The target is a GAF domain-containing protein from Thermoactinomycetaceae.

Target sequence: MHKAELLDELRSRIGVASDRCTGNIEELYGFVCDSLYEEMPCYQSVSIYQLSKTHFIRQVHAGNETLPANIPFGEGLFSIAAVRGSMVHEYIRQQSQVFVPFYFGHHLIGQLVVVSKLQQMIDEEEVSLFCELASLFETKVNEFGAPHG

Starting minibinder sequence: MSKEEELLAQAEEFLRRMRESNKAGKKIEVLTQELKPATDFFTGEPLLELTVIIKVRGERKEQIIIFRKPLN

Predicted starting complex, target first:
Amino acid sequence: MHKAELLDELRSRIGVASDRCTGNIEELYGFVCDSLYEEMPCYQSVSIYQLSKTHFIRQVHAGNETLPANIPFGEGLFSIAAVRGSMVHEYIRQQSQVFVPFYFGHHLIGQLVVVSKLQQMIDEEEVSLFCELASLFETKVNEFGAPHG
Amino acid sequence: MSKEEELLAQAEEFLRRMRESNKAGKKIEVLTQELKPATDFFTGEPLLELTVIIKVRGERKEQIIIFRKPLN
Repeated sequence: MHKAELLDELRSRIGVASDRCTGNIEELYGFVCDSLYEEMPCYQSVSIYQLSKTHFIRQVHAGNETLPANIPFGEGLFSIAAVRGSMVHEYIRQQSQVFVPFYFGHHLIGQLVVVSKLQQMIDEEEVSLFCELASLFETKVNEFGAPHG
Repeated sequence: MSKEEELLAQAEEFLRRMRESNKAGKKIEVLTQELKPATDFFTGEPLLELTVIIKVRGERKEQIIIFRKPLN
């Protein structure tokens, strides 16, 4: 199966899971992390961190994590991505790390973090999917955080 | 051959591929490109770092691409 078709299948499955999510966003976070890790052979880990006062706290993950579960705000690439409101993609030692922040209004909720296996690169099609997932999370949090009739 | 030249070549190849895969044909602008020493946040290891900030026309958010190599 070609990568583009695989990414489209992931979009479809995650969309269905999102539509079925009725109040526990962490279930959606977990499904997304598991789906990305299981379907994409090139990822070492997929995690979602949530900002809690002064630290990013890893809420869910899939794979073999190499980053700490608690990361102080104000240091490193986590903070750069969060402060600028921008995706950050780091290449080092033949490995990609991608940080994608997501917000409720102007309030940072968390970050999707994807780490590639050694000698693997995360390309722009994959990054595009991650940004779409971040937008999906923003939409779902807004649905849960506001009363709708 | 130098680490600086290798990082610049990585950035050029990344941008070339990004422009080739740009199905919408939107203009991709390089806003900044900065080469400087850095430190691995977790290990303290000294690194050489090239930061490239790009903007895709029509999109609000920048993309920050960081290429790093160990100095040692």

Every structure and outcome here comes from computation, and nothing has been measured.

What happens with R68F, in the binder's fourth strand? It is predicted to be severely damaging. Binder Arg68 lies against target Glu90 and Ile92, forms a salt bridge with Glu90, and pairs its backbone with target Tyr91. The variant cannot be placed reliably on the target, plausibly because phenylalanine offers no positive charge to that glutamate.

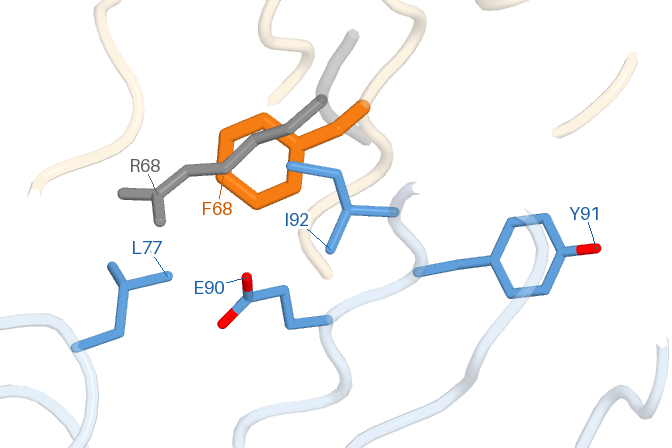
R68F, with the old side chain in gray, the new one in orange, and target Leu77, Glu90, Tyr91 and Ile92 in blue. Each close-up shows one of several predicted models, with close polar atoms joined by dashes; the discussion ignores those that don't recur across predictions.

How does F42I, in a binder loop, fare? The substitution is predicted to be tolerated, but brings no gain and is not kept. Isoleucine meets target Leu67 and Pro68 as phenylalanine does, suggesting that this greasy patch accepts a hydrophobic side chain with or without a ring.

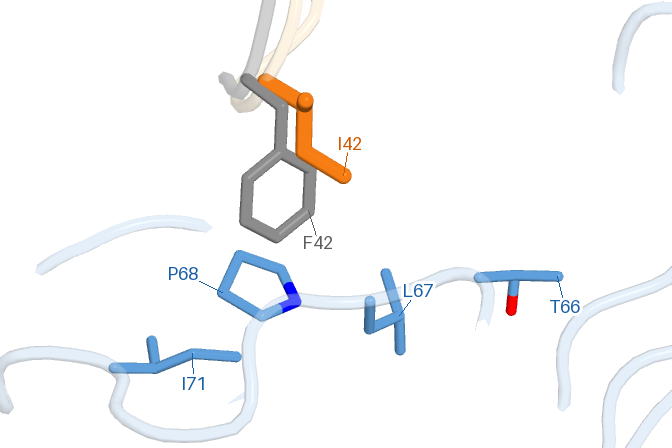
F42I beside target Thr66, Leu67, Pro68 and Ile71.

What does I64M do in the fourth strand? It scores level with the working design, so Ile64 stays. Methionine keeps the backbone hydrogen bonds to target Met87 and His89 and the contacts with Arg84 and Val88, while trading Ser86 for Ile80. One sizeable nonpolar side chain appears to stand in for another.

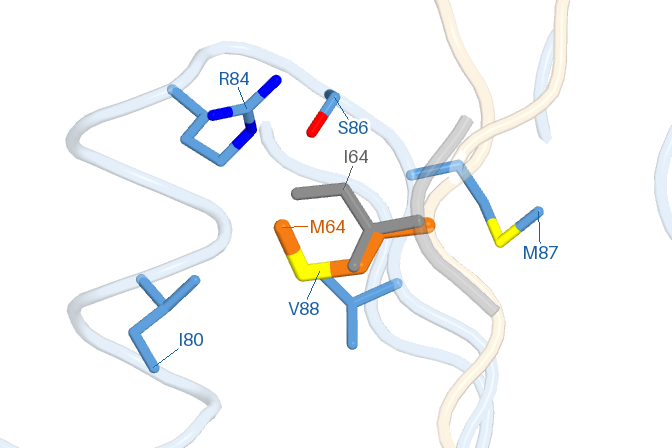
I64M among target Ile80, Arg84, Ser86, Met87 and Val88.

And F67W, farther along that strand? The result is a large predicted loss. Binder Phe67 rests against target Tyr91, whereas tryptophan leaves the complex without a dependable arrangement. The larger double ring may not fit there.

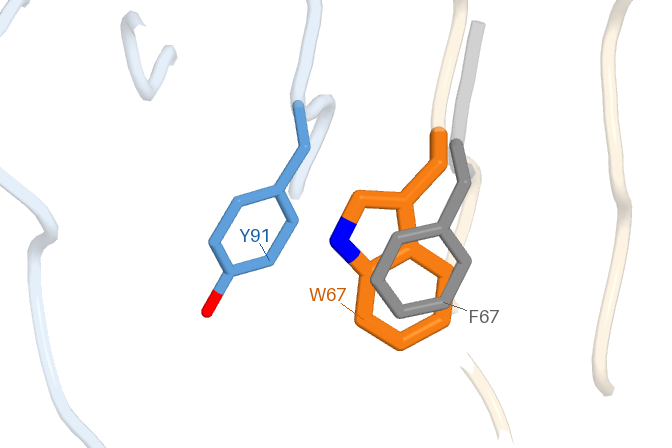
F67W near target Tyr91, with the variant laid onto the earlier design's pose.

What comes of I65T, on the same strand? It is predicted to be strongly advantageous and enters the working design. Isoleucine only grazes target His89, while threonine settles against it. A smaller, partly polar side chain may suit the histidine, though this modest change in contact hardly explains so large a gain.

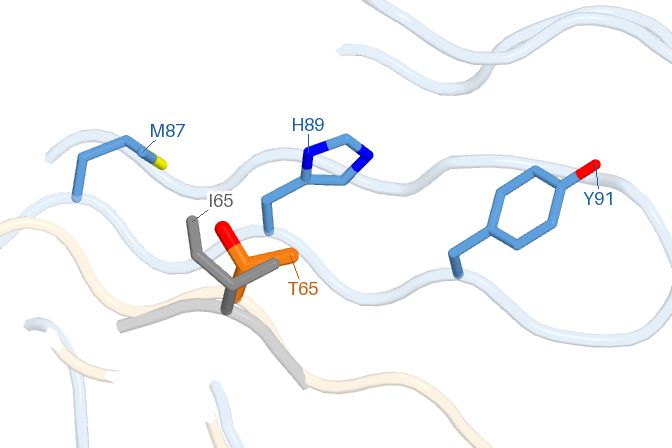
I65T with target Met87, His89 and Tyr91.

How does the fourth strand take F67Y? This trial scores far below the working design. Tyrosine touches target Tyr91 and Met121 just as phenylalanine now does. Elsewhere, binder Asp40 gains a salt bridge to target Arg93, and binder Glu62 loses a hydrogen bond to target Ser86. The contacts leave the drop unexplained, although burying a hydroxyl could be costly.

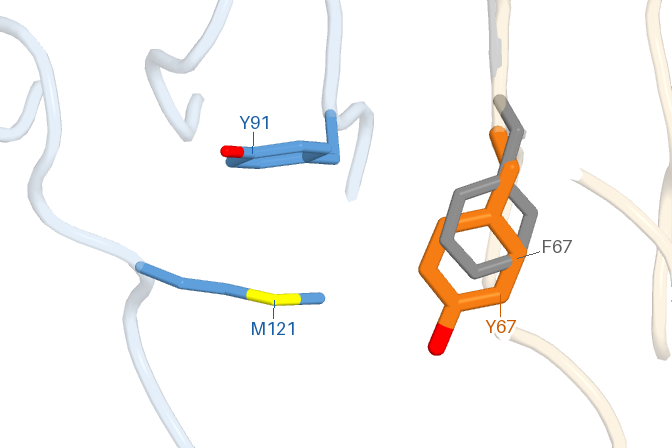
F67Y beside target Tyr91 and Met121.

What if F14Y in the first helix, I53V in the third strand, and F67L and R68H in the fourth come together? They are predicted to weaken binding greatly, and no trustworthy complex emerges. Binder Phe14 and Ile53 have little or no target contact beforehand. Suspicion therefore falls on losing the ring beside target Tyr91 and the salt bridge to target Glu90, but no substitution is isolated.

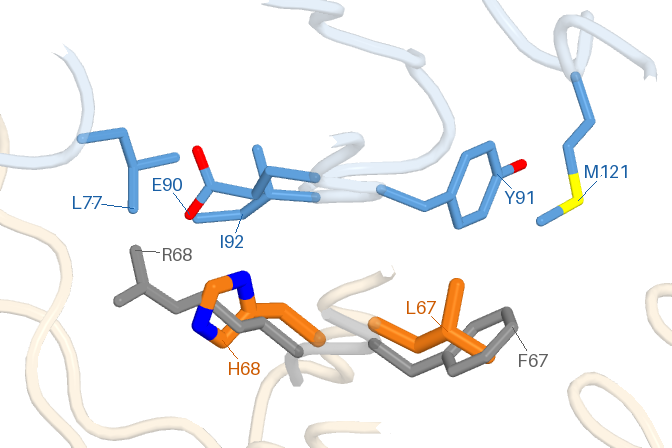
R68H and F67L with target Glu90, Tyr91, Ile92 and Met121.

Where does the loop substitution K61M leave the design? Its predicted binding is essentially unchanged, and lysine stays. The salt bridge to target Glu138 gives way to contacts with target Ser86, Met87, Val100 and Pro101, while binder Arg60 takes over Glu138. The gains and losses seem to balance.

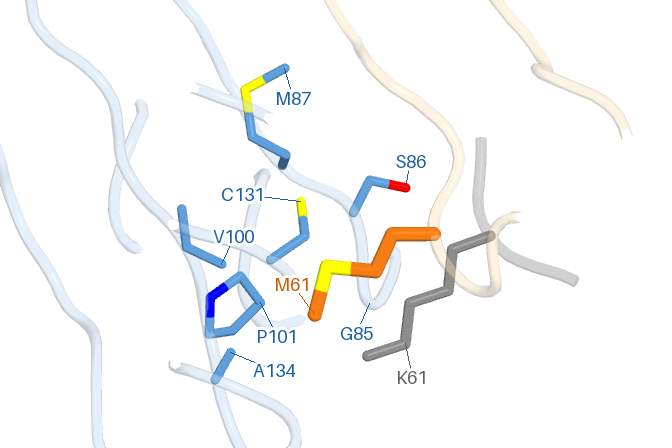
K61M among target Ser86, Met87, Val100 and Pro101.

What is the effect of E45T, in the third strand? It is predicted to be damaging. Binder Glu45 forms a salt bridge with target Arg93, which the short, neutral threonine scarcely reaches. That lost charge pair is the likely cost.

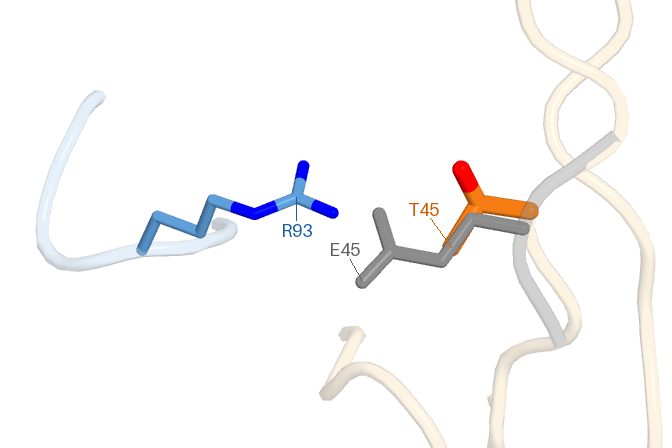
E45T next to target Arg93.

How about M18F and S21A in the first helix, with P46R and T65A in the strands? The set scores far below the working design. Binder Phe18 and Ala21 both touch target Glu124, and position 46 still has no lasting contact. Binder Ala65 largely lets go of target His89, and binder Phe67 leaves target Met121. Losing the threonine is a reasonable suspect, though the blame cannot be divided.

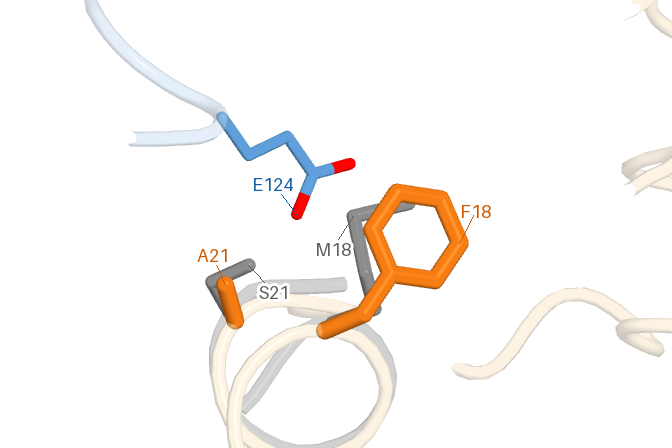
M18F and S21A beside target Glu124.

What follows from F41K in a loop, E45K and L47M in the third strand, and T65V in the fourth? A heavy predicted loss follows, with the binder's placement left uncertain. The original residues meet target Glu75 and Gly76, Arg93, Ile92 and His89, respectively. Lysine at binder position 45 could repel target Arg93, but that is only one candidate cause.

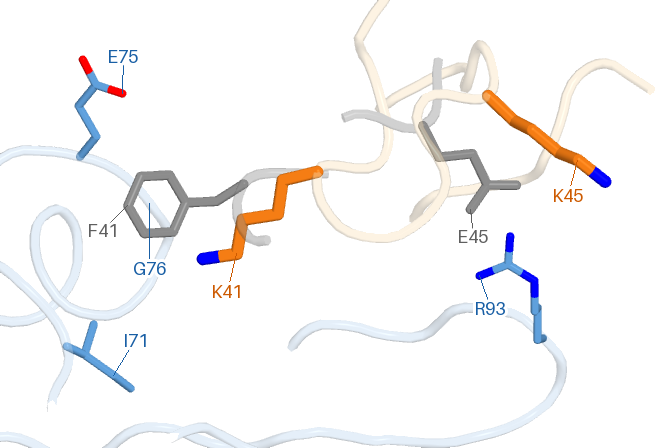
F41K and E45K near target Ile71, Glu75, Gly76 and Arg93, with the variant laid onto the earlier design's pose.

How does the binder respond to S21A in the helix, L35F in a loop, and T65I and K69E in the fourth strand? Predicted binding weakens sharply. Binder positions 21, 35 and 69 have little or no contact before or after. Undoing the earlier threonine gain probably matters, yet the restored isoleucine does lie against target His89 here, so touching the histidine cannot be the whole explanation.

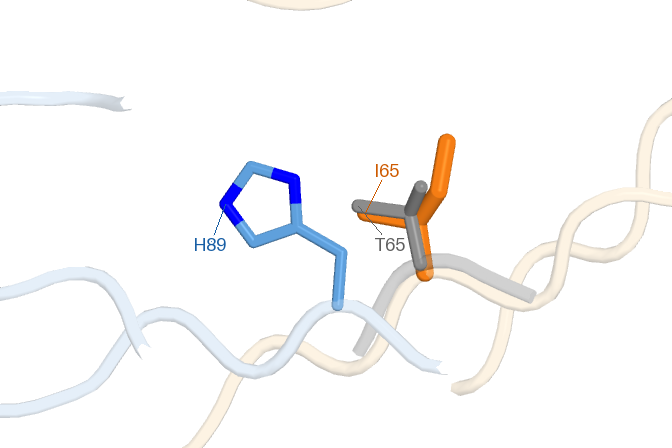
T65I beside target His89.

What do the loop substitutions K23F and F41L do alongside I64V and I66L in the fourth strand? Together they are predicted to be very damaging. Binder Phe23 makes no steady contact, Leu41 still meets target Glu75 and Gly76, and the backbone pairing survives. Binder Leu66 adds target Leu77 and Glu90, but the shorter Val64 gives up target Arg84 and Ser86. Binder Thr65 and Phe67 also lose contacts, suggesting a poorer fit along the strand without singling out a cause.

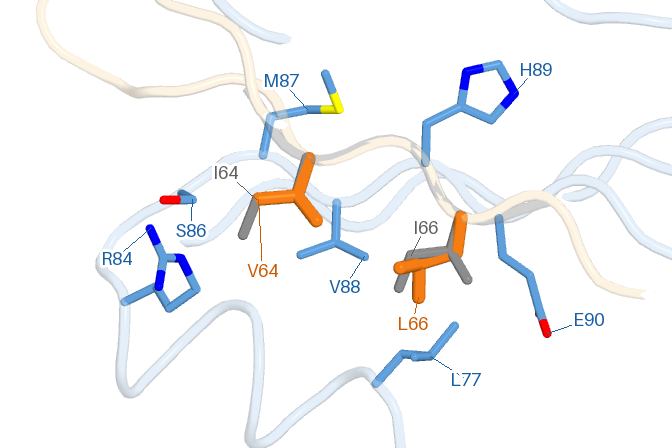
I64V and I66L with target Leu77, Arg84, Ser86, Val88 and Glu90.

And I64S by itself? It scores below the working design. Serine keeps the backbone pairing and the contact with target Val88, and hydrogen bonds to target Arg84. However, isoleucine's close fit against Arg84 and Ser86 disappears, as does the salt bridge from binder Glu62 to Arg84. Since methionine is tolerated here, nonpolar bulk seems worth more than the new hydrogen bond.

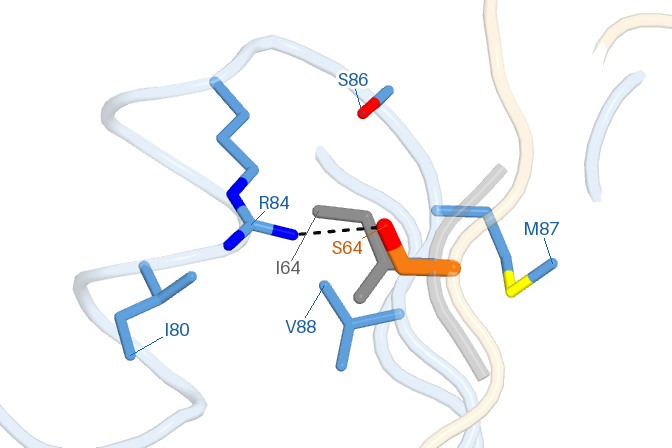
I64S among target Ile80, Arg84, Ser86, Met87 and Val88.

What does F42Y bring to its loop? It brings a large predicted loss. Binder Phe42 sits against target Leu67, Pro68 and Ile71, whereas tyrosine only skims these and Phe78. Given that isoleucine is tolerated, the likely trouble is a polar hydroxyl on a hydrophobic patch.

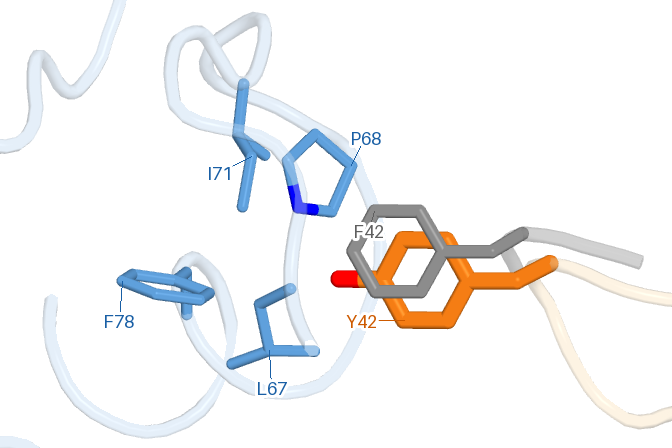
F42Y with target Leu67, Pro68, Ile71 and Phe78.

What happens when M18F in the helix joins E59Y, R60H and K61M in the loop before the fourth strand? The combination is predicted to strengthen binding, and all four are carried forward. Binder Phe18 extends its position's reach from target Glu124 to Asp123 and Val127. Binder positions 59 and 60, previously without steady partners, now engage a target helix: the tyrosine hydrogen bonds to Glu124 and lies along Val127, Ser128 and Cys131, while the histidine meets Cys131 and hydrogen bonds to Ser135. Binder Met61 exchanges the salt bridge with target Glu138 for Ser86, Met87 and Val100. K61M alone makes no difference, so the gain probably needs some of the wider coverage of that helix.

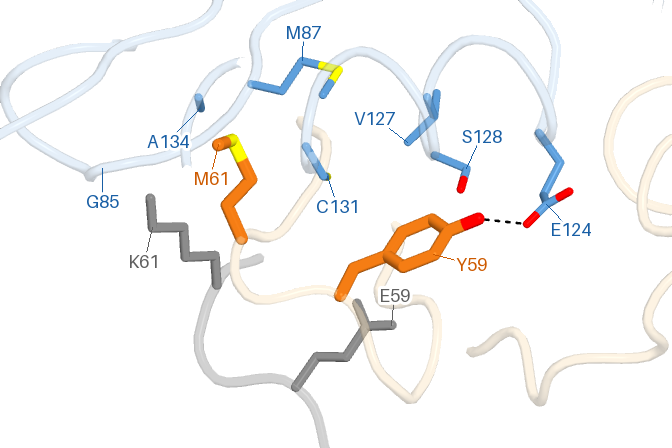
K61M and E59Y with target Met87, Glu124, Val127, Ser128 and Cys131.

How does F67M, in the fourth strand, compare with this working design? It scores far below it. Phenylalanine leans on target Tyr91, while methionine only brushes Tyr91 and Met121. Binder Tyr59 and His60 also lose contacts with the target helix. A flexible chain apparently cannot replace the flat, rigid ring.

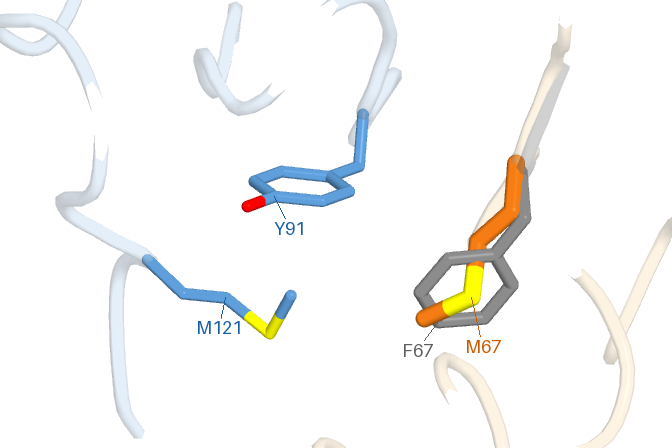
F67M beside target Tyr91 and Met121.

What of S21H in the helix, F41L and Y59T in the loops, and F67L in the fourth strand? The predicted loss is large. Binder His21 touches target Glu124 and Glu125 but lacks serine's hydrogen bond to the Glu124 backbone. Binder Leu41 leaves target Gly76, Thr59 leaves the target helix, and the new Leu67 hardly reaches target Tyr91. Removing three aromatic rings plausibly strips away too much contact, though their shares are unknown.

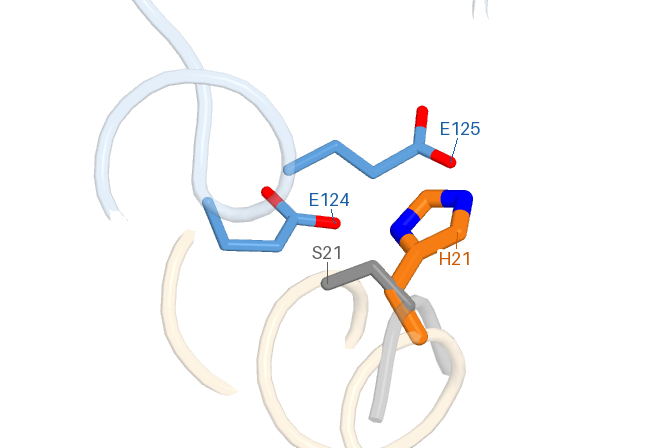
S21H near target Glu124 and Glu125, with the old binder laid onto the new pose.

What does Q63M do in the fourth strand? It gives a predicted gain and is kept. Glutamine makes only faint contact with target Met87, His89 and Val127, whereas methionine nestles against them, probably because a flexible nonpolar chain suits this largely hydrophobic spot better than an amide. Binder Phe14, Arg17 and Lys26 also gain contacts, while Met61 and Ile64 shed some.

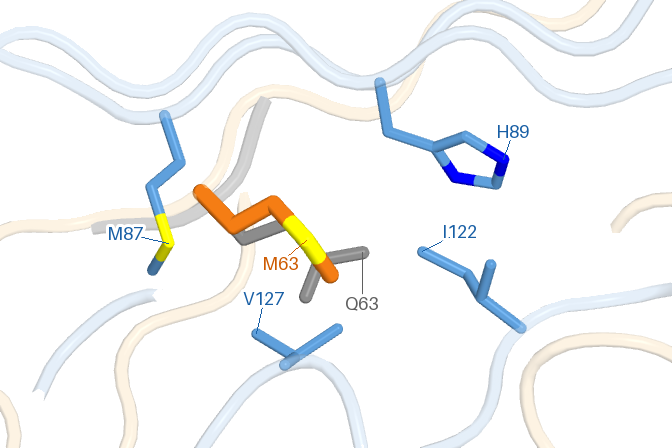
Q63M among target Met87, His89, Ile122 and Val127.

The best design overall carries M18F, E59Y, R60H, K61M, Q63M and I65T. It scores far above the starting design, and its interface is predicted with confidence.

Final sequence: MSKEEELLAQAEEFLRRFRESNKAGKKIEVLTQELKPATDFFTGEPLLELTVIIKVRGYHMEMITIFRKPLN

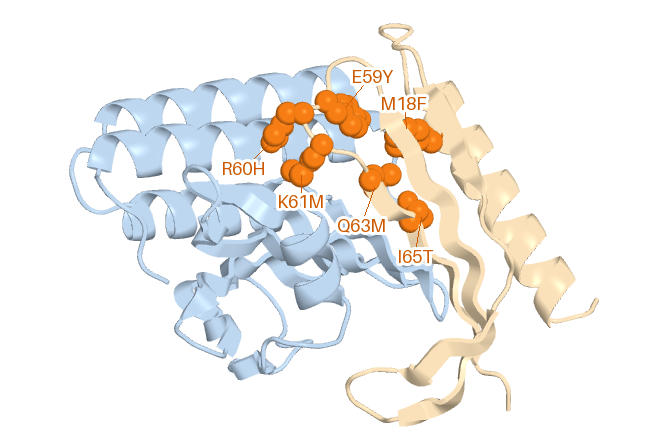
The whole final complex, with the target in pale blue, the binder in pale orange, and side chains that differ from the start as orange spheres.

What, then, does this target want from a binder? The predictions favor a strand whose backbone pairs with target Met87, His89 and Tyr91, and whose side chains fit the surface alongside. On the binder, that means methionine at 63, a sizeable nonpolar residue at 64, threonine at 65, phenylalanine at 67, and arginine at 68 facing target Glu90. Around that strand they favor a hydrophobic residue at 42 and an acid at 45 for target Arg93. Binder Phe18, Tyr59, His60 and Met61 are favored as a group, spreading the interface over the target helix that begins at Glu124.

The predictions argue against breaking the salt bridges at binder positions 45 and 68, shrinking position 64 to serine, or adding a hydroxyl to the ring at 42. Position 67 looks especially strict, since tryptophan, tyrosine and methionine each bring a large predicted loss on their own.